Mutating a minibinder against an Actinomycetes carrier domain-containing protein

The target was a carrier domain-containing protein from Actinomycetes.

Target sequence, possibly a single domain of the protein: MQFMADAASVQQVEEQPRLIGLVRSAWRDTLGYDTPDDDTSFFDAGGDSFVLISLIAKMAKSSGITITPVDVLRAPTIRAQAALLDRMRDDDRGEPR

Starting minibinder sequence: MKPEIRELLDFAARVSRPLGDFLERAAKGELAPIYSEEEIVLKSKQQVAMLEQIFSEIEKEAKN

The predicted pose of the binder on its target:
């Protein structure tokens, strides 16, 4: 049995929870508090268009991926934004540098 | 009206109203202790760019 294959599988399974933690940290840094769960809308949590600029910048710094304001409208929760980043990261894996 | 356009127009309103309030407070001098003139201009331009992105999306939907 090759442990390297098992380690790669574990890393793939853990990507969503790791991205949730990353997005949650960006939200905390942006809003100044921890939201009660990962399914609260940014706009219901006190997020407005001014702080949205900061959120996008912090997420880009942490993840290397820049999303748009309309992306946040369509993925308004921590969980949805983490799923969006996961999908966008997968799309970038095959691209030459 | 397409639901996608209604959603985007609502989003644009949610950006425009706070920007209007921000500019009004800036004009009254109420933001001077908090932000420099350069910061007020930068923050305002960032909100305008957000509106431009939203309207670009609305234009795409309206042409479909």
């Amino acid at each position: 049995m090759q442990f390297m294959a098992d380690a790669a599988s574990v890393q793939q399974v853990e990507e969503q929870p790791r991205l949730i933690g990353l997005v949650r940290s960006a939200w905390r840094d942006t809003l100044g508090y921890d939201t009660p769960d990962d399914d609260t809308s940014f706009f219901d949590a006190g997020g407005d268009s001014f702080v949205l600029i900061s959120l996008i910048a912090k997420m880009a710094k942490s993840s290397g991926i820049t999303i748009t304001p309309v992306d946040v409208l369509r993925a308004p929760t921590i969980r949805a934004q983490a799923a969006l980043l996961d999908r966008m990261r997968d799309d970038d894996r095959g691209e030459p540098r | 009206m397409k639901p996608e356009i209604r959603e985007l127009l609502d989003f644009a309103a949610r950006v425009s109203r706070p920007l209007g309030d921000f500019l009004e407070r800036a004009a009254k001098g109420e933001l001077a202790p908090i932000y420099s003139e350069e910061e007020i201009v930068l923050k305002s331009k960032q909100q305008v760019a957000m509106l431009e992105q939203i309207f670009s999306e609305i234009e795409k939907e309206a042409k479909n």

All structures and effects on binding described here were computed, and none has been checked by experiment.

Trial 1 introduced F11V and Q47W into the starting design, and predicted binding was much weaker. The binder's Phe11, on helix 1, had rested against a hydrophobic patch formed by the target's Phe43, Pro69, Val70 and Leu73. Its Gln47, on helix 3, had hydrogen bonded to the backbone and side chain of target Ser49 while lying against target Phe50. The variant could not be placed reliably, so its contacts were unknown. Valine was plausibly too short for the patch and tryptophan too bulky for the polar site, but either could have caused the drop.

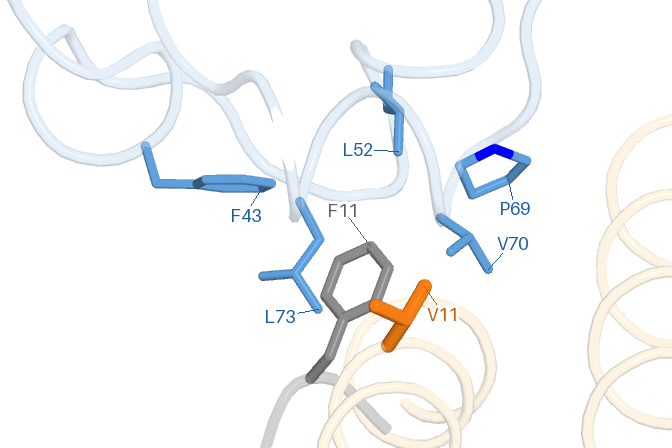
F11V is shown with the old side chain in gray, the new one in orange, and target Phe43, Leu52, Pro69, Val70 and Leu73 in blue. The close-ups each come from a single predicted structure, whose polar contacts are dashed; the text goes by what most predictions agree on, which may be fewer bonds.

Trial 2 combined F22Y with E61R, and the predicted effect was strongly negative. Tyrosine at position 22 of helix 1 lay against target Phe50, just as phenylalanine had. On helix 3, the binder's Glu61 had only grazed target Arg74, and its replacement put a positive charge near that positive side chain. Repulsion was a reasonable explanation, although a cost from the tyrosine hydroxyl could not be excluded.

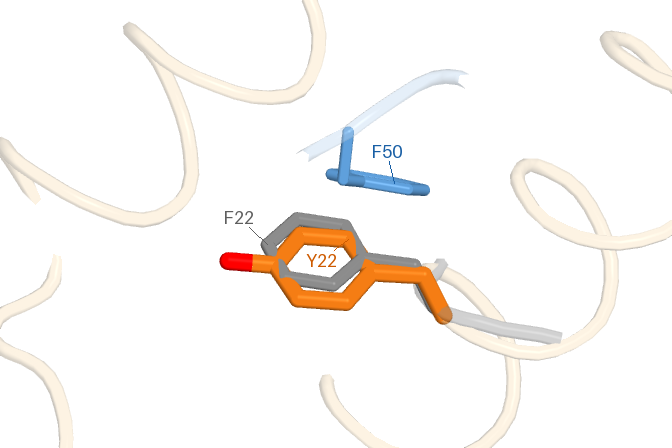
F22Y is shown beside target Phe50.

In trial 3, F22Y and E57R were predicted to be very harmful. The binder's Tyr22 again kept the contact with target Phe50. Its Glu57, on helix 3, had touched target Val70, whereas Arg57 sat close to the like charge of target Arg74. The binder's Gln53 also lost its backbone hydrogen bond and its packing with target Val70. This suggested that positive charge unsettled this end of helix 3, though F22Y again confounded the result.

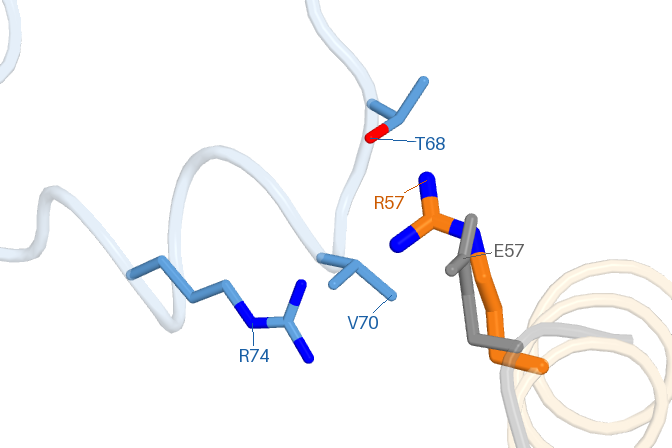
E57R is shown with target Thr68, Val70 and Arg74.

Trial 4 tested V15K with Q47M, which made predicted binding much weaker. The binder's Val15, on helix 1, and Gln47 had both met target Ser49, and the variant had no dependable bound arrangement. Methionine is about as long as glutamine but cannot reproduce its amide hydrogen bonds, while lysine brings length and charge to a small nonpolar position. Either might have disrupted the fit around the serine.

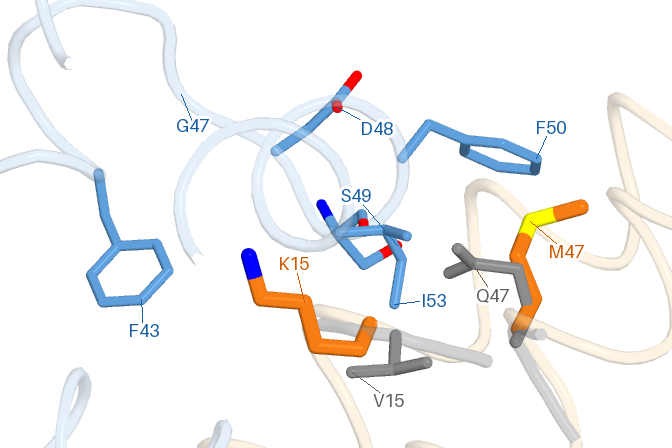
Q47M and V15K are overlaid on the earlier design's pose, with target Phe43, Gly47, Asp48, Ser49, Phe50 and Ile53.

Trial 5 made F11L alone, and the mutation was predicted to be deleterious. Leucine still reached target Leu73 but no longer Phe43, Pro69 or Val70. The binder's Met50 picked up target Leu73, but its Glu7 lost that residue, its Leu8 lost target Val70, and its Gln53 lost the hydrogen bond to the Val70 backbone. Being hydrophobic was apparently not enough at position 11, where the broad aromatic ring seemed to span the patch and steady the neighboring contacts.

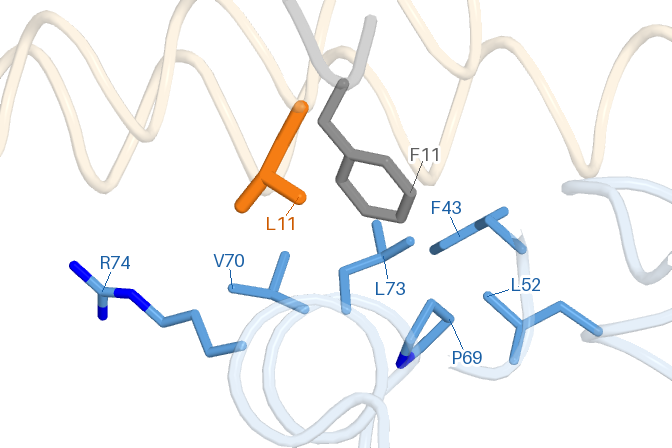
F11L is shown among target Phe43, Leu52, Pro69, Val70, Leu73 and Arg74.

With M50F in trial 6, predicted binding was weaker. The binder's Met50, on helix 3, had nestled against target Ser49, Leu52, Ile53 and Pro69. Phenylalanine gave up Ile53 and reached Leu73 instead. Meanwhile, the binder's Phe11 lost target Phe43 and Pro69, and its Glu7 lost target Leu73. The new ring probably competed with Phe11 for the same hydrophobic surface.

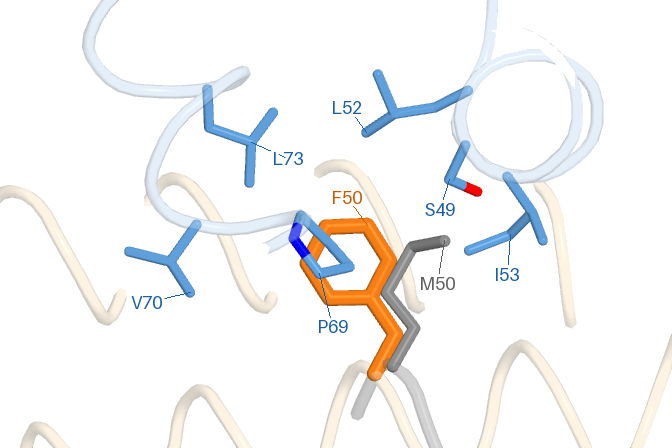
M50F is shown with target Ser49, Leu52, Ile53, Pro69, Val70 and Leu73.

Trial 7 was the single mutation Q47K, and its predicted effect was strongly negative. Lysine still lay against target Ser49 and Phe50, kept a hydrogen bond to the serine and even reached target Ile53. However, the bond to the Ser49 backbone was gone. A glutamine amide can both donate and accept hydrogen bonds, whereas lysine only donates and is costly to remove from water. The added packing apparently could not make up for that.

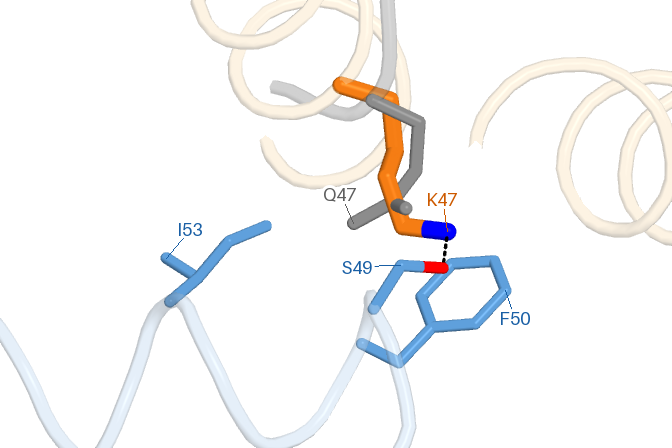
Q47K is shown with target Ser49, Phe50 and Ile53.

Trial 8 paired M50I with Q53Y and was predicted to be harmful. Isoleucine kept the same target partners as methionine. One turn along helix 3, the binder's Gln53 had touched target Thr68 and Val70 and hydrogen bonded to the Val70 backbone. Tyrosine kept the packing and added target Pro69, but its hydrogen bond went to Thr68 instead. The binder's Glu7 gained target Arg74, while its Gln46 and Glu57 lost target Ile53 and Val70, respectively. The missing backbone bond was a plausible cause, though the trial did not separate the mutations.

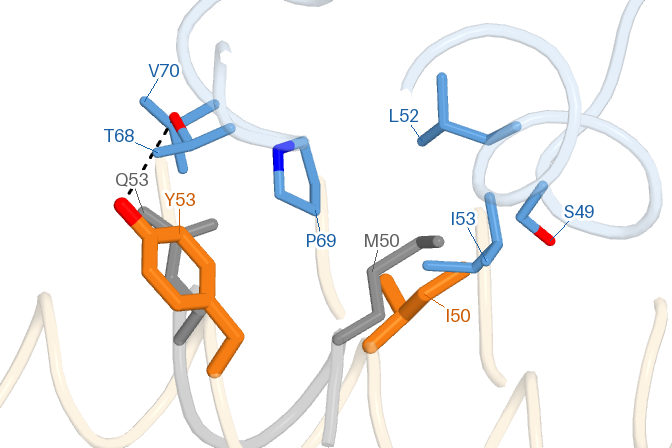
M50I and Q53Y are shown with target Ser49, Leu52, Ile53, Thr68, Pro69 and Val70.

F11M and L19S, in trial 9, gave much weaker predicted binding. The binder's Met11 touched target Val70, Leu73 and Arg74 but missed Phe43 and Pro69. As with F11L, the contacts from binder Glu7 and Leu8 and the hydrogen bond from binder Gln53 disappeared. Position 19 of helix 1 only brushed target Phe50 as either leucine or serine, so any cost there may have come from weakening the binder's own fold.

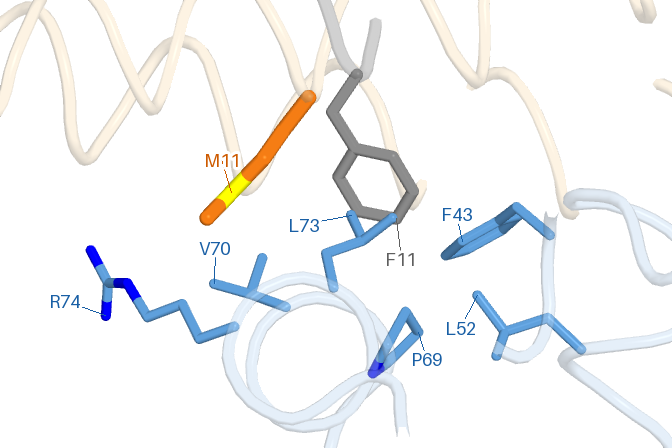
F11M is shown among target Phe43, Leu52, Pro69, Val70, Leu73 and Arg74.

Trial 10 put F11A together with F22Y, a pair predicted to be highly deleterious. Alanine retained only target Leu73 from the hydrophobic patch. The binder's Glu7 lost its contact with that leucine, and its Gln53 lost the bond to target Val70, while Tyr22 stayed against target Phe50. The result fit a need for the ring at position 11, with the tyrosine's share unresolved. The starting design remained the running best.

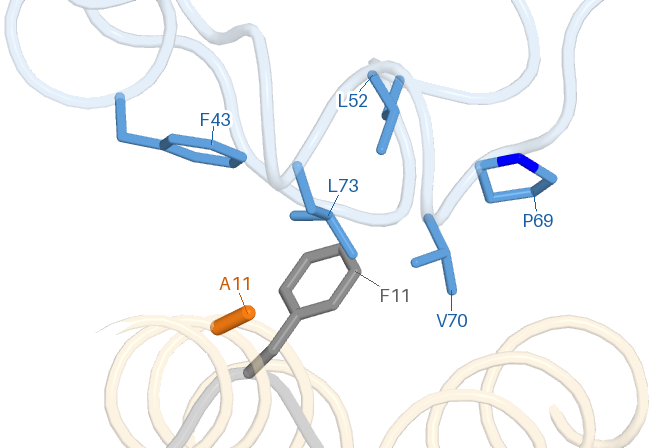
F11A is shown with target Phe43, Leu52, Pro69, Val70 and Leu73.

Trial 11 made Q53N alone, and predicted binding was stronger. Asparagine, one methylene shorter than glutamine, kept the packing and backbone hydrogen bond with target Val70 and touched target Pro69 in place of Thr68. The binder's Ile54 also came into contact with Val70. The shorter amide may have let helix 3 settle closer while preserving the bond that tyrosine had lost. This variant became the running best.

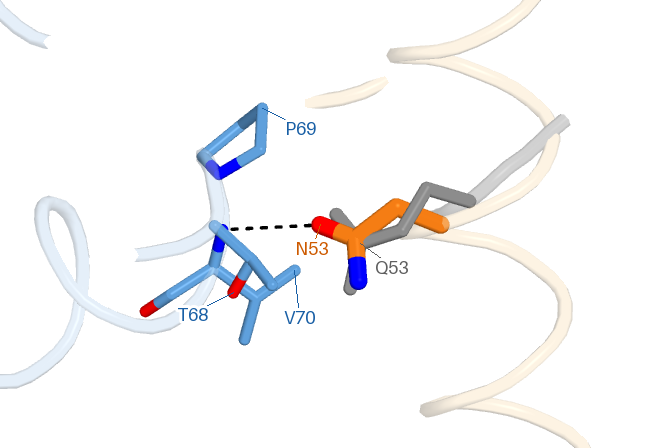
Q53N is shown with target Thr68, Pro69 and Val70.

Trial 12 added E7L and P18G, both on helix 1, and the predicted effect was positive. The binder's Leu7 met target Leu73 as glutamate had, but offered it a fully nonpolar partner. The binder's Pro18 had leaned on target Phe50, which glycine hardly reached. Binder Phe11 also lost target Val70, and binder Asn53 lost target Pro69, so added contact did not explain the gain. A better chemical match at position 7 or relief of proline strain in the helix might have. Both mutations joined Q53N in the running best.

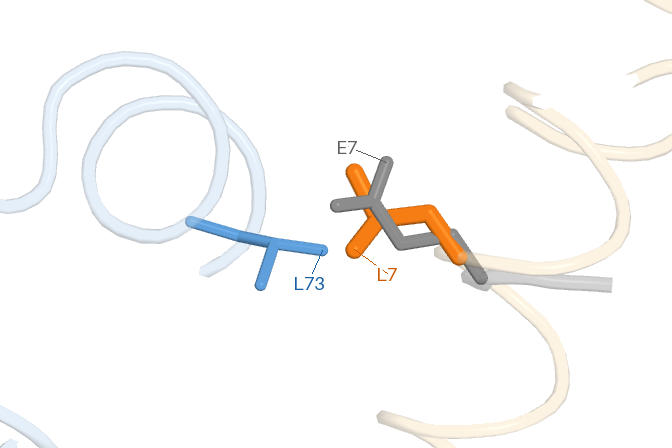
E7L is shown beside target Leu73.

In trial 13, L19Y and Q46I left predicted binding much weaker than that of the new running best. The binder's position 19 still only skimmed target Phe50, and its Ile46, on helix 3, touched target Ile53 as glutamine had. The contacts did not account for this result.

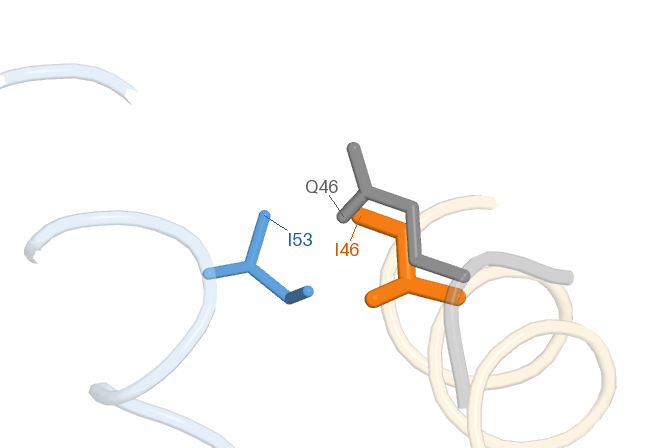
Q46I is shown beside target Ile53.

Trial 14 combined D21G with M50I and was predicted to be beneficial. Position 21 of helix 1 had no consistent contact with the target before or after. The binder's Ile50 kept target Ser49, Ile53 and Pro69 but lost Leu52, so the contacts offered no clear reason for the gain. Isoleucine has less flexibility to lose on binding than methionine, which may have helped, but M50I had also been part of the unfavorable pair in trial 8, and D21G could have acted indirectly. Both mutations were carried forward.

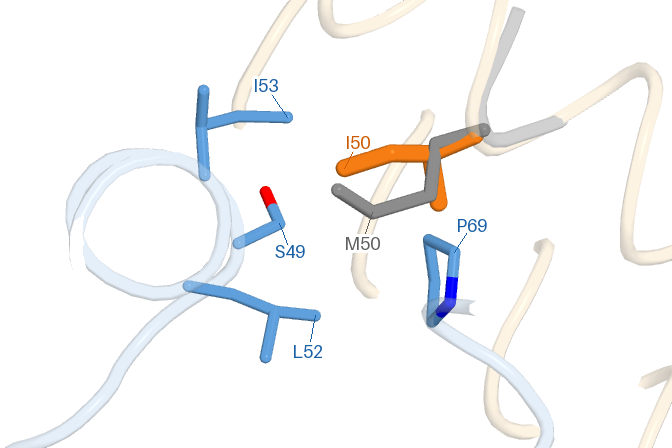
M50I is shown with target Ser49, Leu52, Ile53 and Pro69.

For Q47N and N53D in trial 15, the predicted effect was strongly negative. The binder's Asn47 kept a hydrogen bond to target Ser49 and contact with Phe50, but lost the bond to the serine's backbone, presumably for lack of reach. Its Asp53 lost the backbone bond to target Val70 and made only glancing contact with Pro69 and Val70, and its Ile54 came away from Val70 too. Each mutation thus removed a link to the target's backbone, and either loss could have mattered.

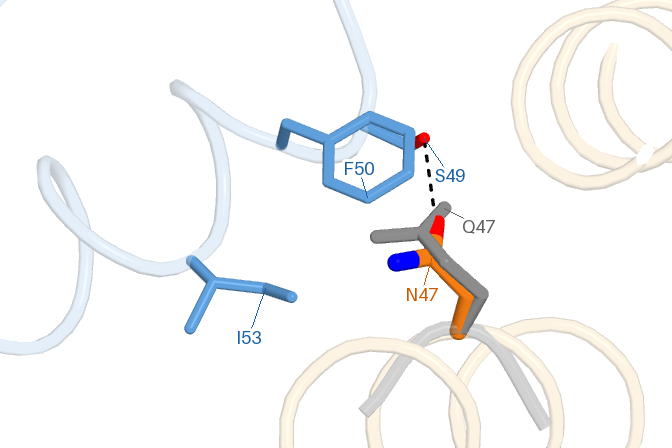
Q47N is shown with target Ser49, Phe50 and Ile53.

Trial 16 introduced V15T and Q47T, which were predicted to be very harmful. No trustworthy placement on the target emerged. Threonine was probably too short to replace the bonds from binder Gln47 to target Ser49, and at position 15 it swapped a methyl for a hydroxyl beside the same serine. Their separate effects were unknown.

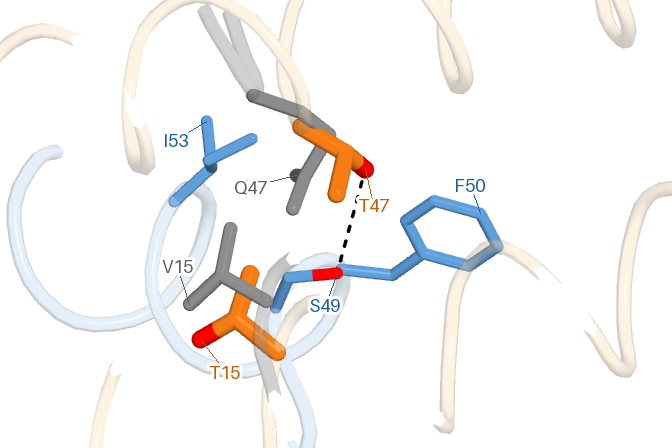
Q47T and V15T are shown with target Ser49, Phe50 and Ile53.

Trial 17 tested E61I, and it was predicted to be neutral. In the running best, the binder's Glu61 formed a salt bridge with target Arg74, whereas isoleucine scarcely reached that residue. The bridge apparently contributed little, perhaps because water screens surface charges and binder Glu57 also paired with Arg74. Removing the charge was therefore tolerated, while reversing it had been part of a large predicted loss in trial 2. The mutation was not kept.

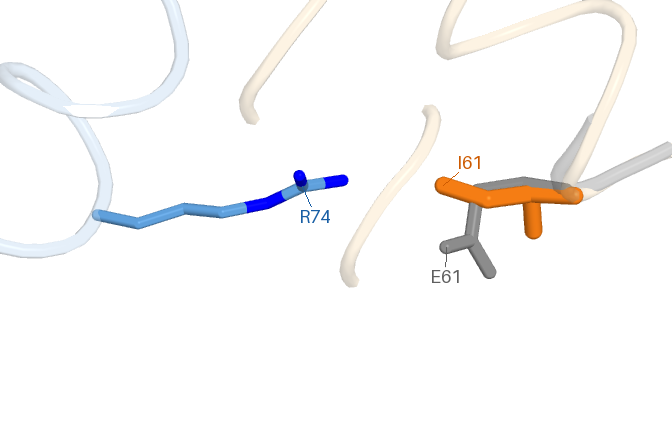
E61I is shown beside target Arg74.

With F22W in trial 18, predicted binding was about the same. Tryptophan rested against target Phe50 as phenylalanine had, suggesting room for a larger ring but no benefit from it. Size alone was therefore unlikely to explain any cost of the earlier F22Y. The running best kept Phe22.

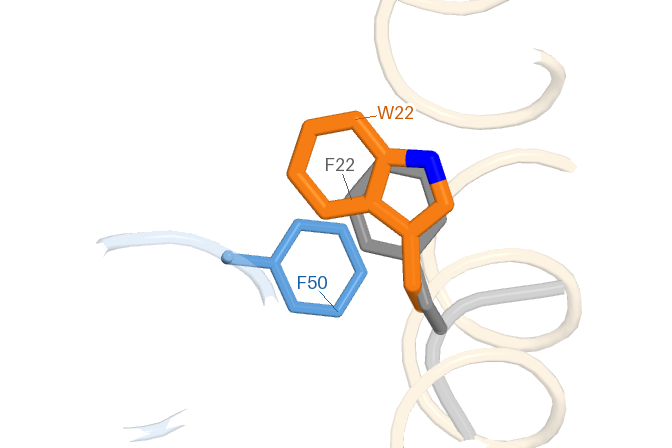
F22W is shown beside target Phe50.

Trial 19 paired K43I with Q47F, and predicted binding was much weaker. On helix 3, the binder's Ile43 made fuller contact with target Phe50 than lysine had, its Phe47 lay against target Ser49 and Phe50, and its Asn53 regained target Pro69. Phenylalanine, however, could not hydrogen bond to Ser49 as glutamine did. Although K43I was not tested separately, the result agreed with trial 7 in suggesting that extra packing could not replace those bonds. Neither mutation was kept.

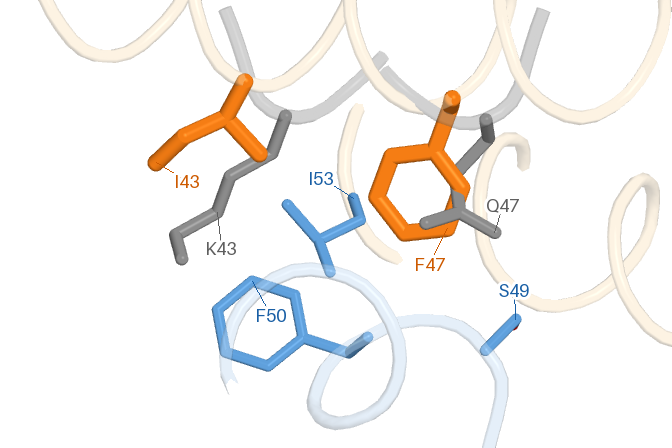
Q47F and K43I are shown with target Ser49, Phe50 and Ile53.

The best design overall came from trial 14 and carried E7L, P18G, D21G, M50I and Q53N. Its predicted binding was much stronger than that of the starting design, and its interface was modeled with confidence.

Final sequence: MKPEIRLLLDFAARVSRGLGGFLERAAKGELAPIYSEEEIVLKSKQQVAILENIFSEIEKEAKN

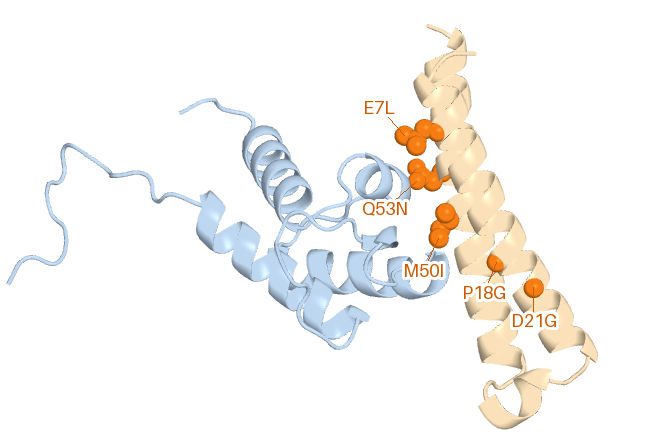
The whole final complex is shown with the target in pale blue, the binder in pale orange, and the side chains that differ from the start as orange spheres.

The predictions favored a binder that held the target's backbone with neutral amides of suitable length: glutamine at position 47 for target Ser49, and asparagine at position 53 for target Val70. Every variant that replaced Gln47 had much weaker predicted binding, although only Q47K was tested alone. At position 53, asparagine was preferred to glutamine, while tyrosine and aspartate lost the backbone bond and appeared only in unfavorable pairs.

Around those amides, the predictions favored well-fitted hydrophobic side chains. The binder's Phe11 covered target Phe43, Pro69 and Leu73, and every variant with a smaller or more flexible residue there fared worse. Position 50 suited isoleucine or methionine better than phenylalanine, while position 22 accepted phenylalanine or tryptophan against target Phe50. Binder Leu7 against target Leu73, Leu8 and Ile54 against target Val70, Val15 against target Ser49, and Gln46 against target Ile53 filled out the surface. Near target Arg74, the best design had glutamates at positions 57 and 61, though the latter was dispensable. The predictions argued against placing positive charge near that arginine, shrinking or crowding the binder's Phe11, and trading a hydrogen bond to the target's backbone for more nonpolar contact.